User: The target is an FCD domain-containing protein from Microbacterium.

Target sequence: MLELTELRRVLEPHAAALAAARIDDETVEALDRVLDEIEATTDFEAQSRLDHEFHMAISGVAGNEALTSLIDVLRSRSRAYRISDPEDAAELKVHSDAGHRAILRGLAAADPVAASAAASAHVAYTEYWVRRYSGLED

Starting binder: GREAIIEILRKALANPNDPRIVAKYVAFFVENIPEVLDPDDDFTDEEWFEKEKEAFDSPNIDEKIEKAKKEFPFEIMRQILQLLLKIFEN

Modelled complex:
Amino acid sequence: MLELTELRRVLEPHAAALAAARIDDETVEALDRVLDEIEATTDFEAQSRLDHEFHMAISGVAGNEALTSLIDVLRSRSRAYRISDPEDAAELKVHSDAGHRAILRGLAAADPVAASAAASAHVAYTEYWVRRYSGLED
Amino acid sequence: GREAIIEILRKALANPNDPRIVAKYVAFFVENIPEVLDPDDDFTDEEWFEKEKEAFDSPNIDEKIEKAKKEFPFEIMRQILQLLLKIFEN
Repeated sequence: MLELTELRRVLEPHAAALAAARIDDETVEALDRVLDEIEATTDFEAQSRLDHEFHMAISGVAGNEALTSLIDVLRSRSRAYRISDPEDAAELKVHSDAGHRAILRGLAAADPVAASAAASAHVAYTEYWVRRYSGLED
Repeated sequence: GREAIIEILRKALANPNDPRIVAKYVAFFVENIPEVLDPDDDFTDEEWFEKEKEAFDSPNIDEKIEKAKKEFPFEIMRQILQLLLKIFEN
């Protein structure tokens, strides 16, 4: 589980950088609407589906079939840990939503370095929660 | 099984600075990644070695190598192999 996140930390920033070099304004607007929906949802299953949609759309813009397929499998095998504590779930959502917005800002700016750095930080924060809730540490 | 996957990864990483060998193994693992990462892996060690042999003996192996080299920076290809090995050794 944690090791799958390490692979994502390599691949998702690379996908974000490629996407930033290729993305058009129409797709940025579409992603913005997906993030609005993620931020508005209170349903865990809907949020998980939309989260996956956001990240797969970024990989799709990158135009790299192997990378997209690999990220898809990694995200599917990285079982989303359902956070049962309401305060922890709210904290994760606040930071996750902010992480998504940071990625989109890099994409909108057509800035591969900013998009990559934001994606790396976002995955790293996910890894923090995986460690905390998976029992792999403490 | 798991031992075959580890052995194949160790063969790949015996030549970690050879772009052609690294790309060859990356192409293999990307093509088979759903099965490689499946917790209910149905393939025996012998079946994994057969898949490896069939992939590398395929007439389109050079095309797959060049595709992997175009799709991933060399350093990322090495990291894919290194992190996959870490997954299976732990």

Reply: All structures and binding effects here are computed, and only experiments could confirm them.

User: The first candidate is Ile76Val + Leu84Ile. Binder Ile76 rests on target Val10 and His14, and Leu84 on target Leu7. What happens?

Reply: Predicted affinity falls sharply, and no reliable binding arrangement emerges. Shortening one side chain and rebranching the other may spoil the hydrophobic fit.

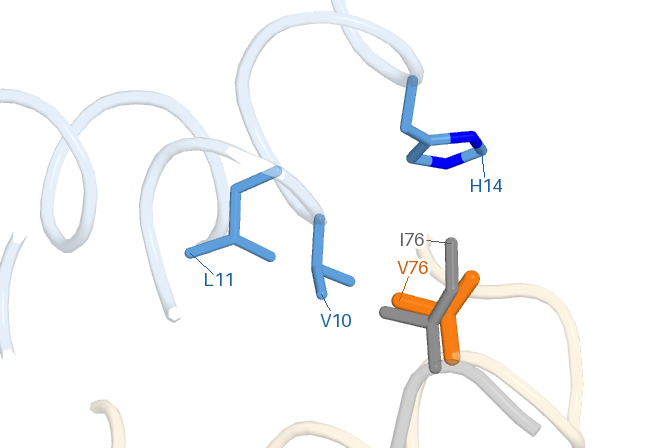
Ile76Val is shown with the old side chain gray, the new one orange, and target Val10, Leu11 and His14 blue. Dashes in these pictures mark polar contacts in a single prediction; only those that persist from model to model count as bonds in the text.

User: What about Pro39Tyr + Ile87Lys? Pro39 grazes target Arg77, while Ile87 touches target Glu3.

Reply: The pair is predicted to be tolerated, without gain, so the start remains the baseline. Lys87 touches target Glu3 and Leu4, but Tyr39 finds no lasting partner.

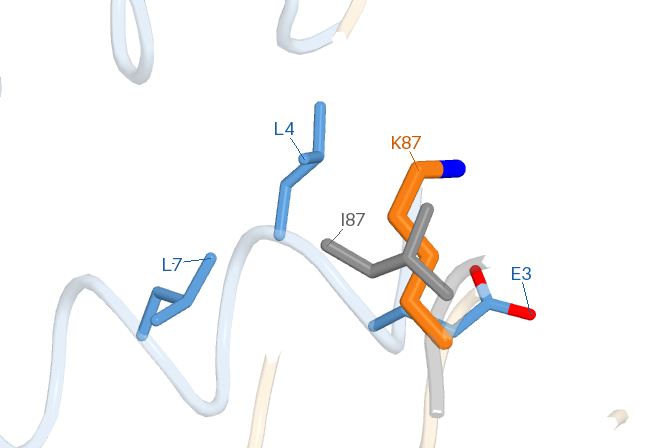
Ile87Lys appears beside target Glu3, Leu4 and Leu7.

User: And Glu71Gln + Ile76Leu? Glu71 meets target Asn64 through packing and a backbone hydrogen bond; Ile76 covers target Val10 and His14.

Reply: The modelled interaction gets stronger, making this the baseline. Gln71 adds a hydrogen bond to Asn64, and Leu76 also reaches target Leu11. Either could help, as could removing negative charge near target Glu65.

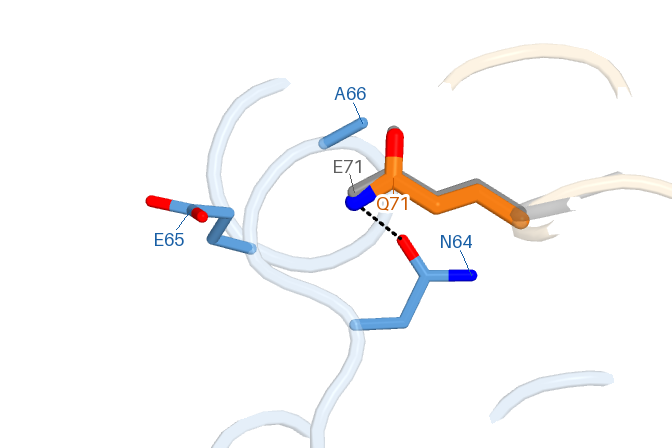
Glu71Gln appears with target Asn64, Glu65 and Ala66.

User: Next is Asp38Asn + Gln71His. Asp38 brushes target Arg77, and Gln71 hydrogen-bonds to target Asn64.

Reply: This scores far below the baseline, with no dependable pose. Histidine's ring may substitute poorly for the flexible amide, or Asp38's charge may matter.

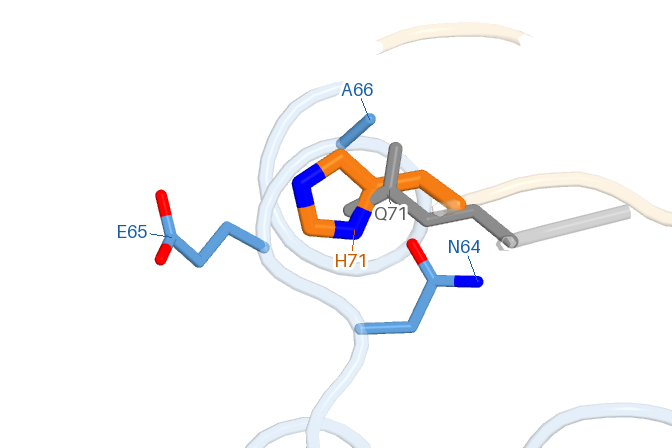
Gln71His is drawn with target Asn64, Glu65 and Ala66.

User: How does Lys67Ala + Gln79Leu fare? Lys67 now hardly reaches target Glu65; Gln79 lies against target Val10.

Reply: It is predicted to be very damaging. Leu79 still meets Val10, but Ala67 has no stable contact, and binder Gln71 trades a hydrogen bond to target Asn64 for one to target Ala66's backbone. Losing positive charge near Glu65 may contribute.

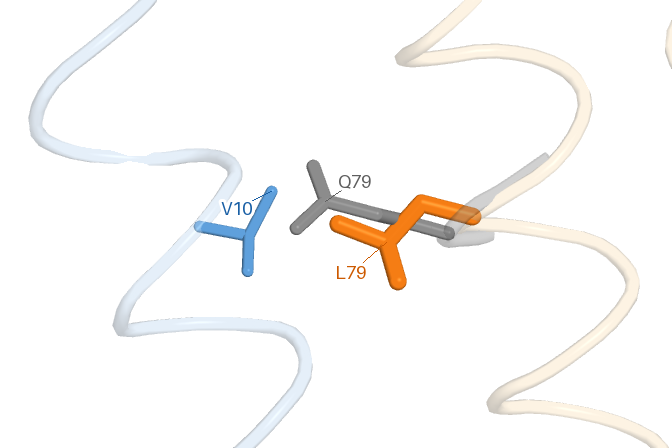
Gln79Leu is shown beside target Val10.

User: Consider Leu37Phe + Leu76Phe. Leu37 touches target Leu4, Val73 and Leu74, its backbone bonding to Arg77. Leu76 touches target Val10, Leu11 and His14.

Reply: The modelled interaction gets much weaker, and the binder's placement becomes uncertain. One or both rings may be too bulky for these patches.

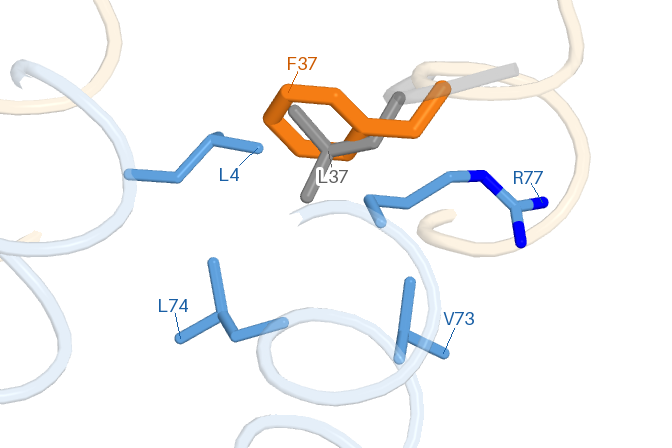
Leu37Phe is overlaid on the earlier pose, with target Leu4, Val73, Leu74 and Arg77.

User: What of Pro34Ala + Ile87His? Pro34 touches target Val73 and bonds through its backbone to Arg77. Ile87 now meets target Glu3 and Leu4.

Reply: Predicted affinity rises, and both mutations join the baseline. Ala34 keeps only the backbone bond, His87 keeps the same partners, and binder Gln71 loses its added bond to target Asn64. These contacts do not explain the gain.

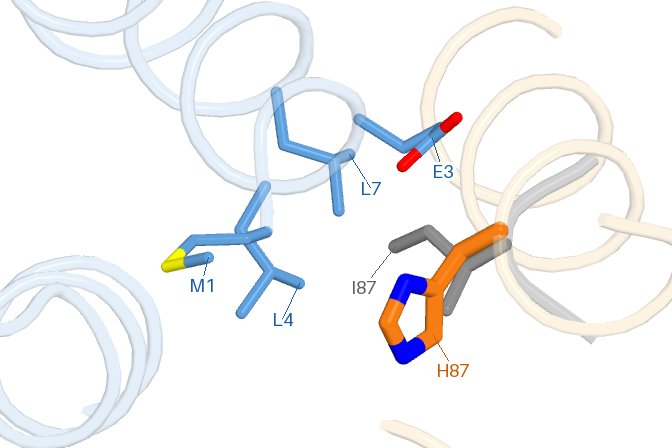
Ile87His appears with target Glu3, Leu4 and Leu7.

User: And Asp38Trp + Lys86Asn? Asp38 skims target Arg77, while Lys86 forms a salt bridge with target Glu6.

Reply: Predicted affinity falls steeply. Trp38 lies against Arg77, but binder Ala34 and Leu37 lose their backbone bonds to it, and Leu37 leaves target Val73. Asn86 merely grazes target Glu3. Losing polar anchors at both sites probably hurts.

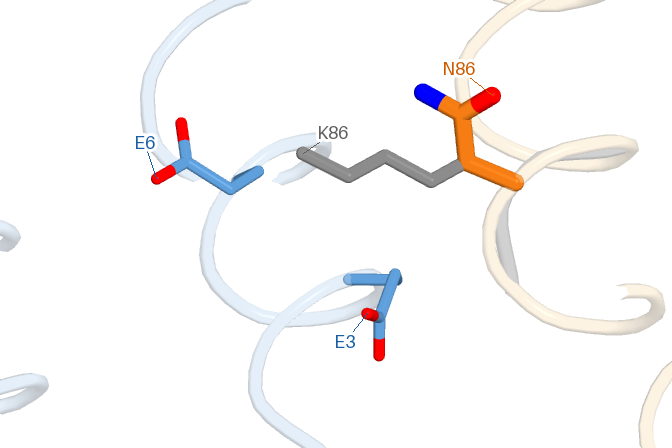
Lys86Asn is drawn with target Glu3 and Glu6.

User: Next comes Ala34Gln + Leu37Val. Both original backbones bond to target Arg77, and Leu37 contacts target Leu4, Val73 and Leu74.

Reply: It scores about level with the baseline, which stays. Both bonds disappear, but Gln34 meets Val73, and Val37 meets Leu4 and Arg77. New packing of binder Ile80 and Lys86 against target Leu7 and Glu6, respectively, may compensate.

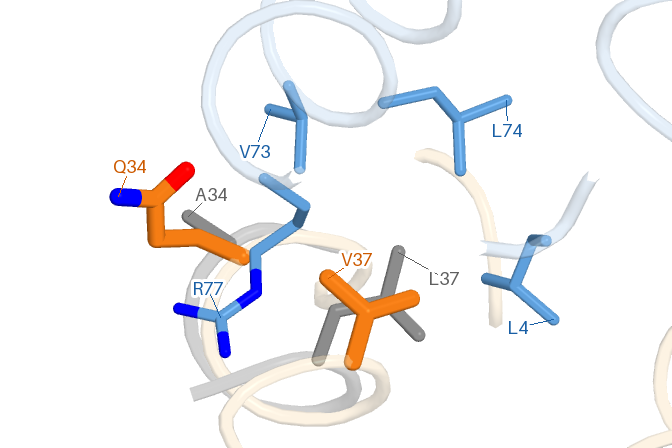
Ala34Gln + Leu37Val appears with target Leu4, Val73, Leu74 and Arg77.

User: What does Leu83Lys + Lys86His do? Leu83 sits against target Glu6, Leu7 and Val10, and Lys86 pairs with Glu6.

Reply: The modelled interaction gets weaker. Lys83 retains Leu7 and Val10, but His86 scarcely reaches Glu6. The lost salt bridge, or a charge on a hydrophobic patch, could be responsible.

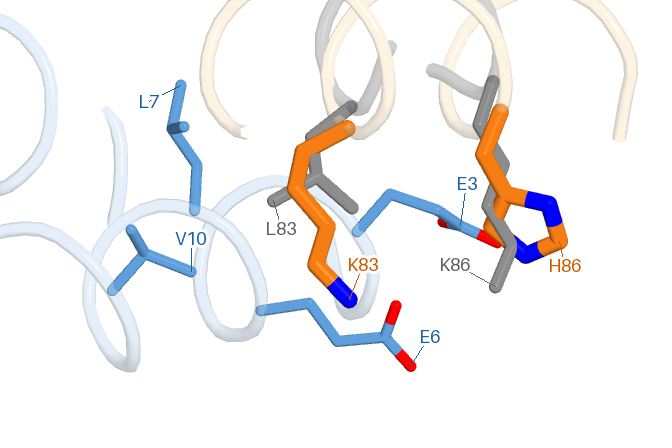
Leu83Lys + Lys86His is shown with target Glu6, Leu7 and Val10.

User: How about Gln79Tyr + Ile80Phe? Gln79 touches target Val10, and Ile80 target Leu11.

Reply: This candidate scores far below the baseline. Tyr79 keeps Val10, while Phe80 moves to target Leu7 and Leu70. Binder Leu84 loses Leu7 and binder Lys86 its salt bridge, suggesting that the added bulk displaces their helix.

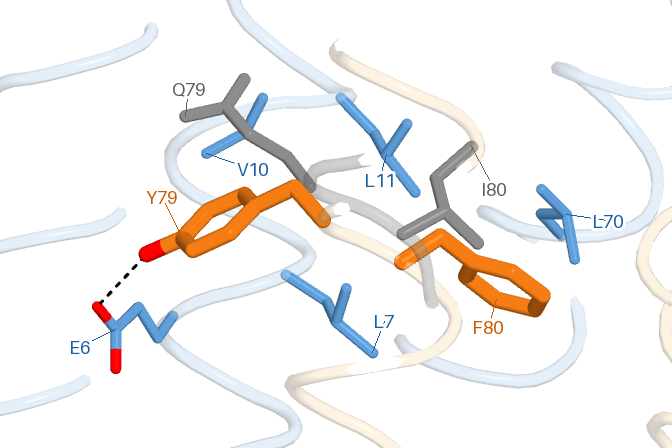
Gln79Tyr + Ile80Phe appears with target Leu7, Val10, Leu11 and Leu70.

User: And Gln71Lys + His87Leu? Gln71 contacts target Asn64, and His87 target Glu3 and Leu4.

Reply: The pair is predicted to be severely damaging. Lys71 keeps Asn64 and gains a salt bridge to target Glu65, but Leu87 loses Glu3, and binder Leu84 leaves target Leu7. Those losses may outweigh the new bridge.

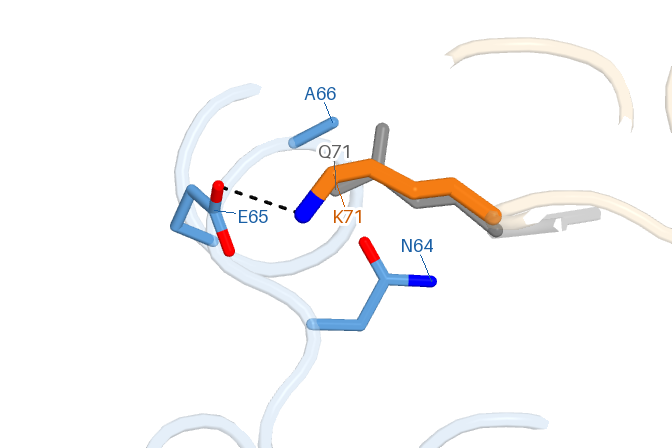
Gln71Lys is drawn beside target Asn64, Glu65 and Ala66.

User: Consider Leu76Ile + His87Ser. Leu76 covers target Val10, Leu11 and His14; His87 rests on target Glu3 and Leu4.

Reply: This is predicted to be advantageous and becomes the baseline. The restored Ile76 touches only Val10, but Ser87 hydrogen-bonds to Glu3's backbone. Binder Phe88 gains packing with target Leu2, and binder Lys86 with target Glu6. Small serine may let this helix end settle closer.

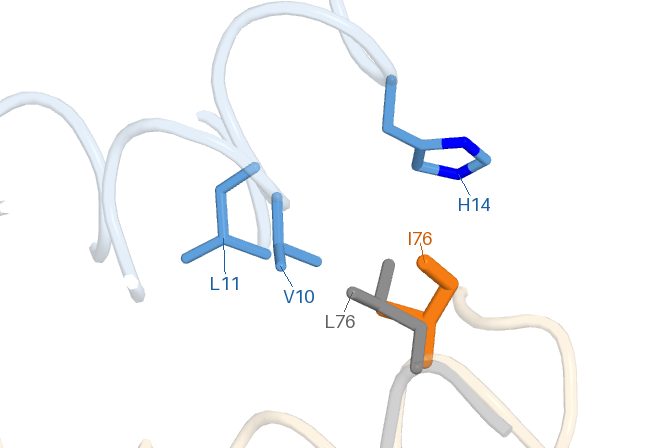
Leu76Ile appears with target Val10, Leu11 and His14.

User: What about Gln71Met + Phe88Pro? Gln71 meets target Asn64, and Phe88 target Leu2.

Reply: Predicted affinity falls heavily, and no convincing complex forms. Proline may disrupt the binder's last helix, while methionine removes a polar group near Asn64.

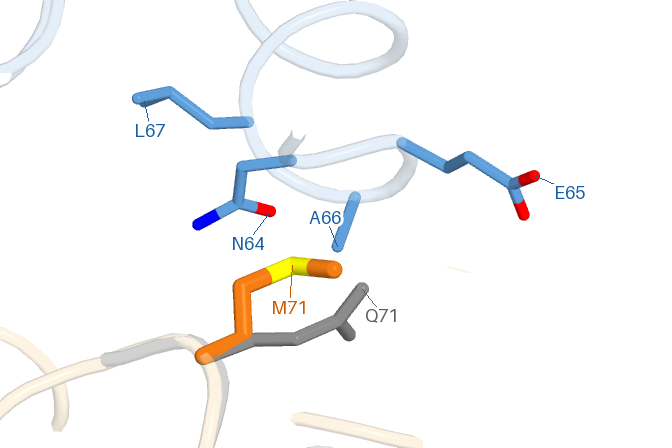
Gln71Met is overlaid on the earlier pose, with target Asn64, Glu65, Ala66 and Leu67.

User: Next is Gln71Asn + Gln79Lys. These glutamines touch target Asn64 and Val10, respectively.

Reply: The modelled interaction gets far weaker. Both contacts survive, but binder Val30 and Phe72 lose target Leu70, and binder Lys86 shifts its packing from target Glu6 to Glu3. The shorter amide or the new charge may tilt the binder.

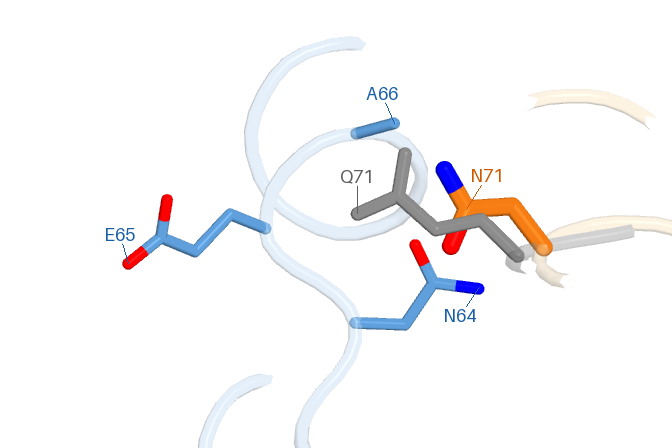
Gln71Asn is shown with target Asn64, Glu65 and Ala66.

User: And Asn15Ser + Gln79Lys? Asn15 sits in a loop without a stable target contact; Gln79 touches target Val10.

Reply: It scores far below the baseline. Ser15 stays unengaged and Lys79 keeps Val10, but binder Ser87 and Phe88 lose target Glu3 and Leu2. Both candidates carrying Lys79 fare badly, casting suspicion on it, though it never appears alone.

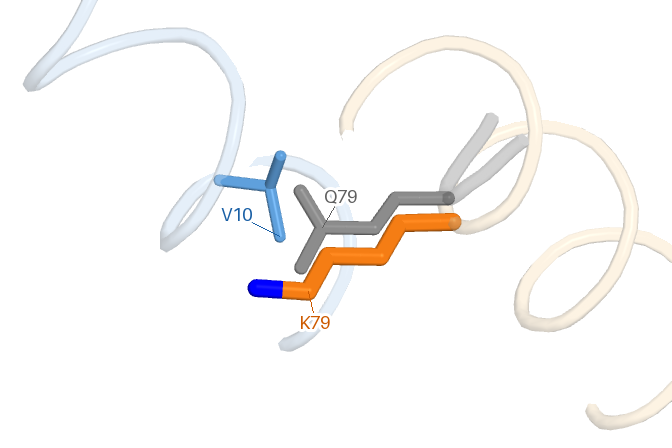
Gln79Lys is drawn beside target Val10.

User: Which design comes out best, and what does this target want?

Reply: The best carries Pro34Ala + Glu71Gln + Ile87Ser, with predicted affinity far above the start.

Final binder: GREAIIEILRKALANPNDPRIVAKYVAFFVENIAEVLDPDDDFTDEEWFEKEKEAFDSPNIDEKIEKAKKQFPFEIMRQILQLLLKSFEN

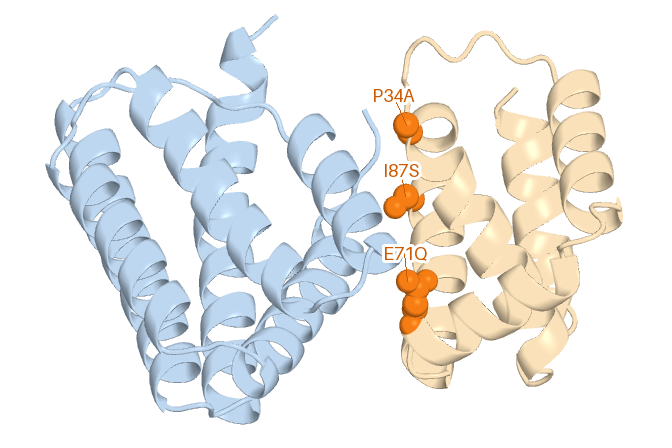
The final complex shows the target pale blue, the binder pale orange, and side chains differing from the start as orange spheres.

The predictions favor a closely fitted hydrophobic core. Aliphatic binder residues Ile76, Ile80, Leu83 and Leu84 cover target Leu7, Val10 and Leu11. Binder Val30, Ile33, Leu37 and Phe72 cover the target helix bearing Ala66, Leu70 and Val73, while binder Phe88 meets target Leu2.

Around that core, they favor polar binder residues: Gln71 at target Asn64, Gln79 beside target Val10, Lys86 paired with target Glu6, and a small hydrogen-bonding Ser87 at target Glu3. Backbone bonds from binder positions 34 and 37 to target Arg77 appear replaceable when packing compensates.

Because the mutations come in pairs, individual preferences remain inferences. Still, the predictions argue against aromatic bulk at binder positions 37, 38, 76, 79 and 80, lysine at 79 or 83, proline at 88, and replacing Gln71 or Lys86.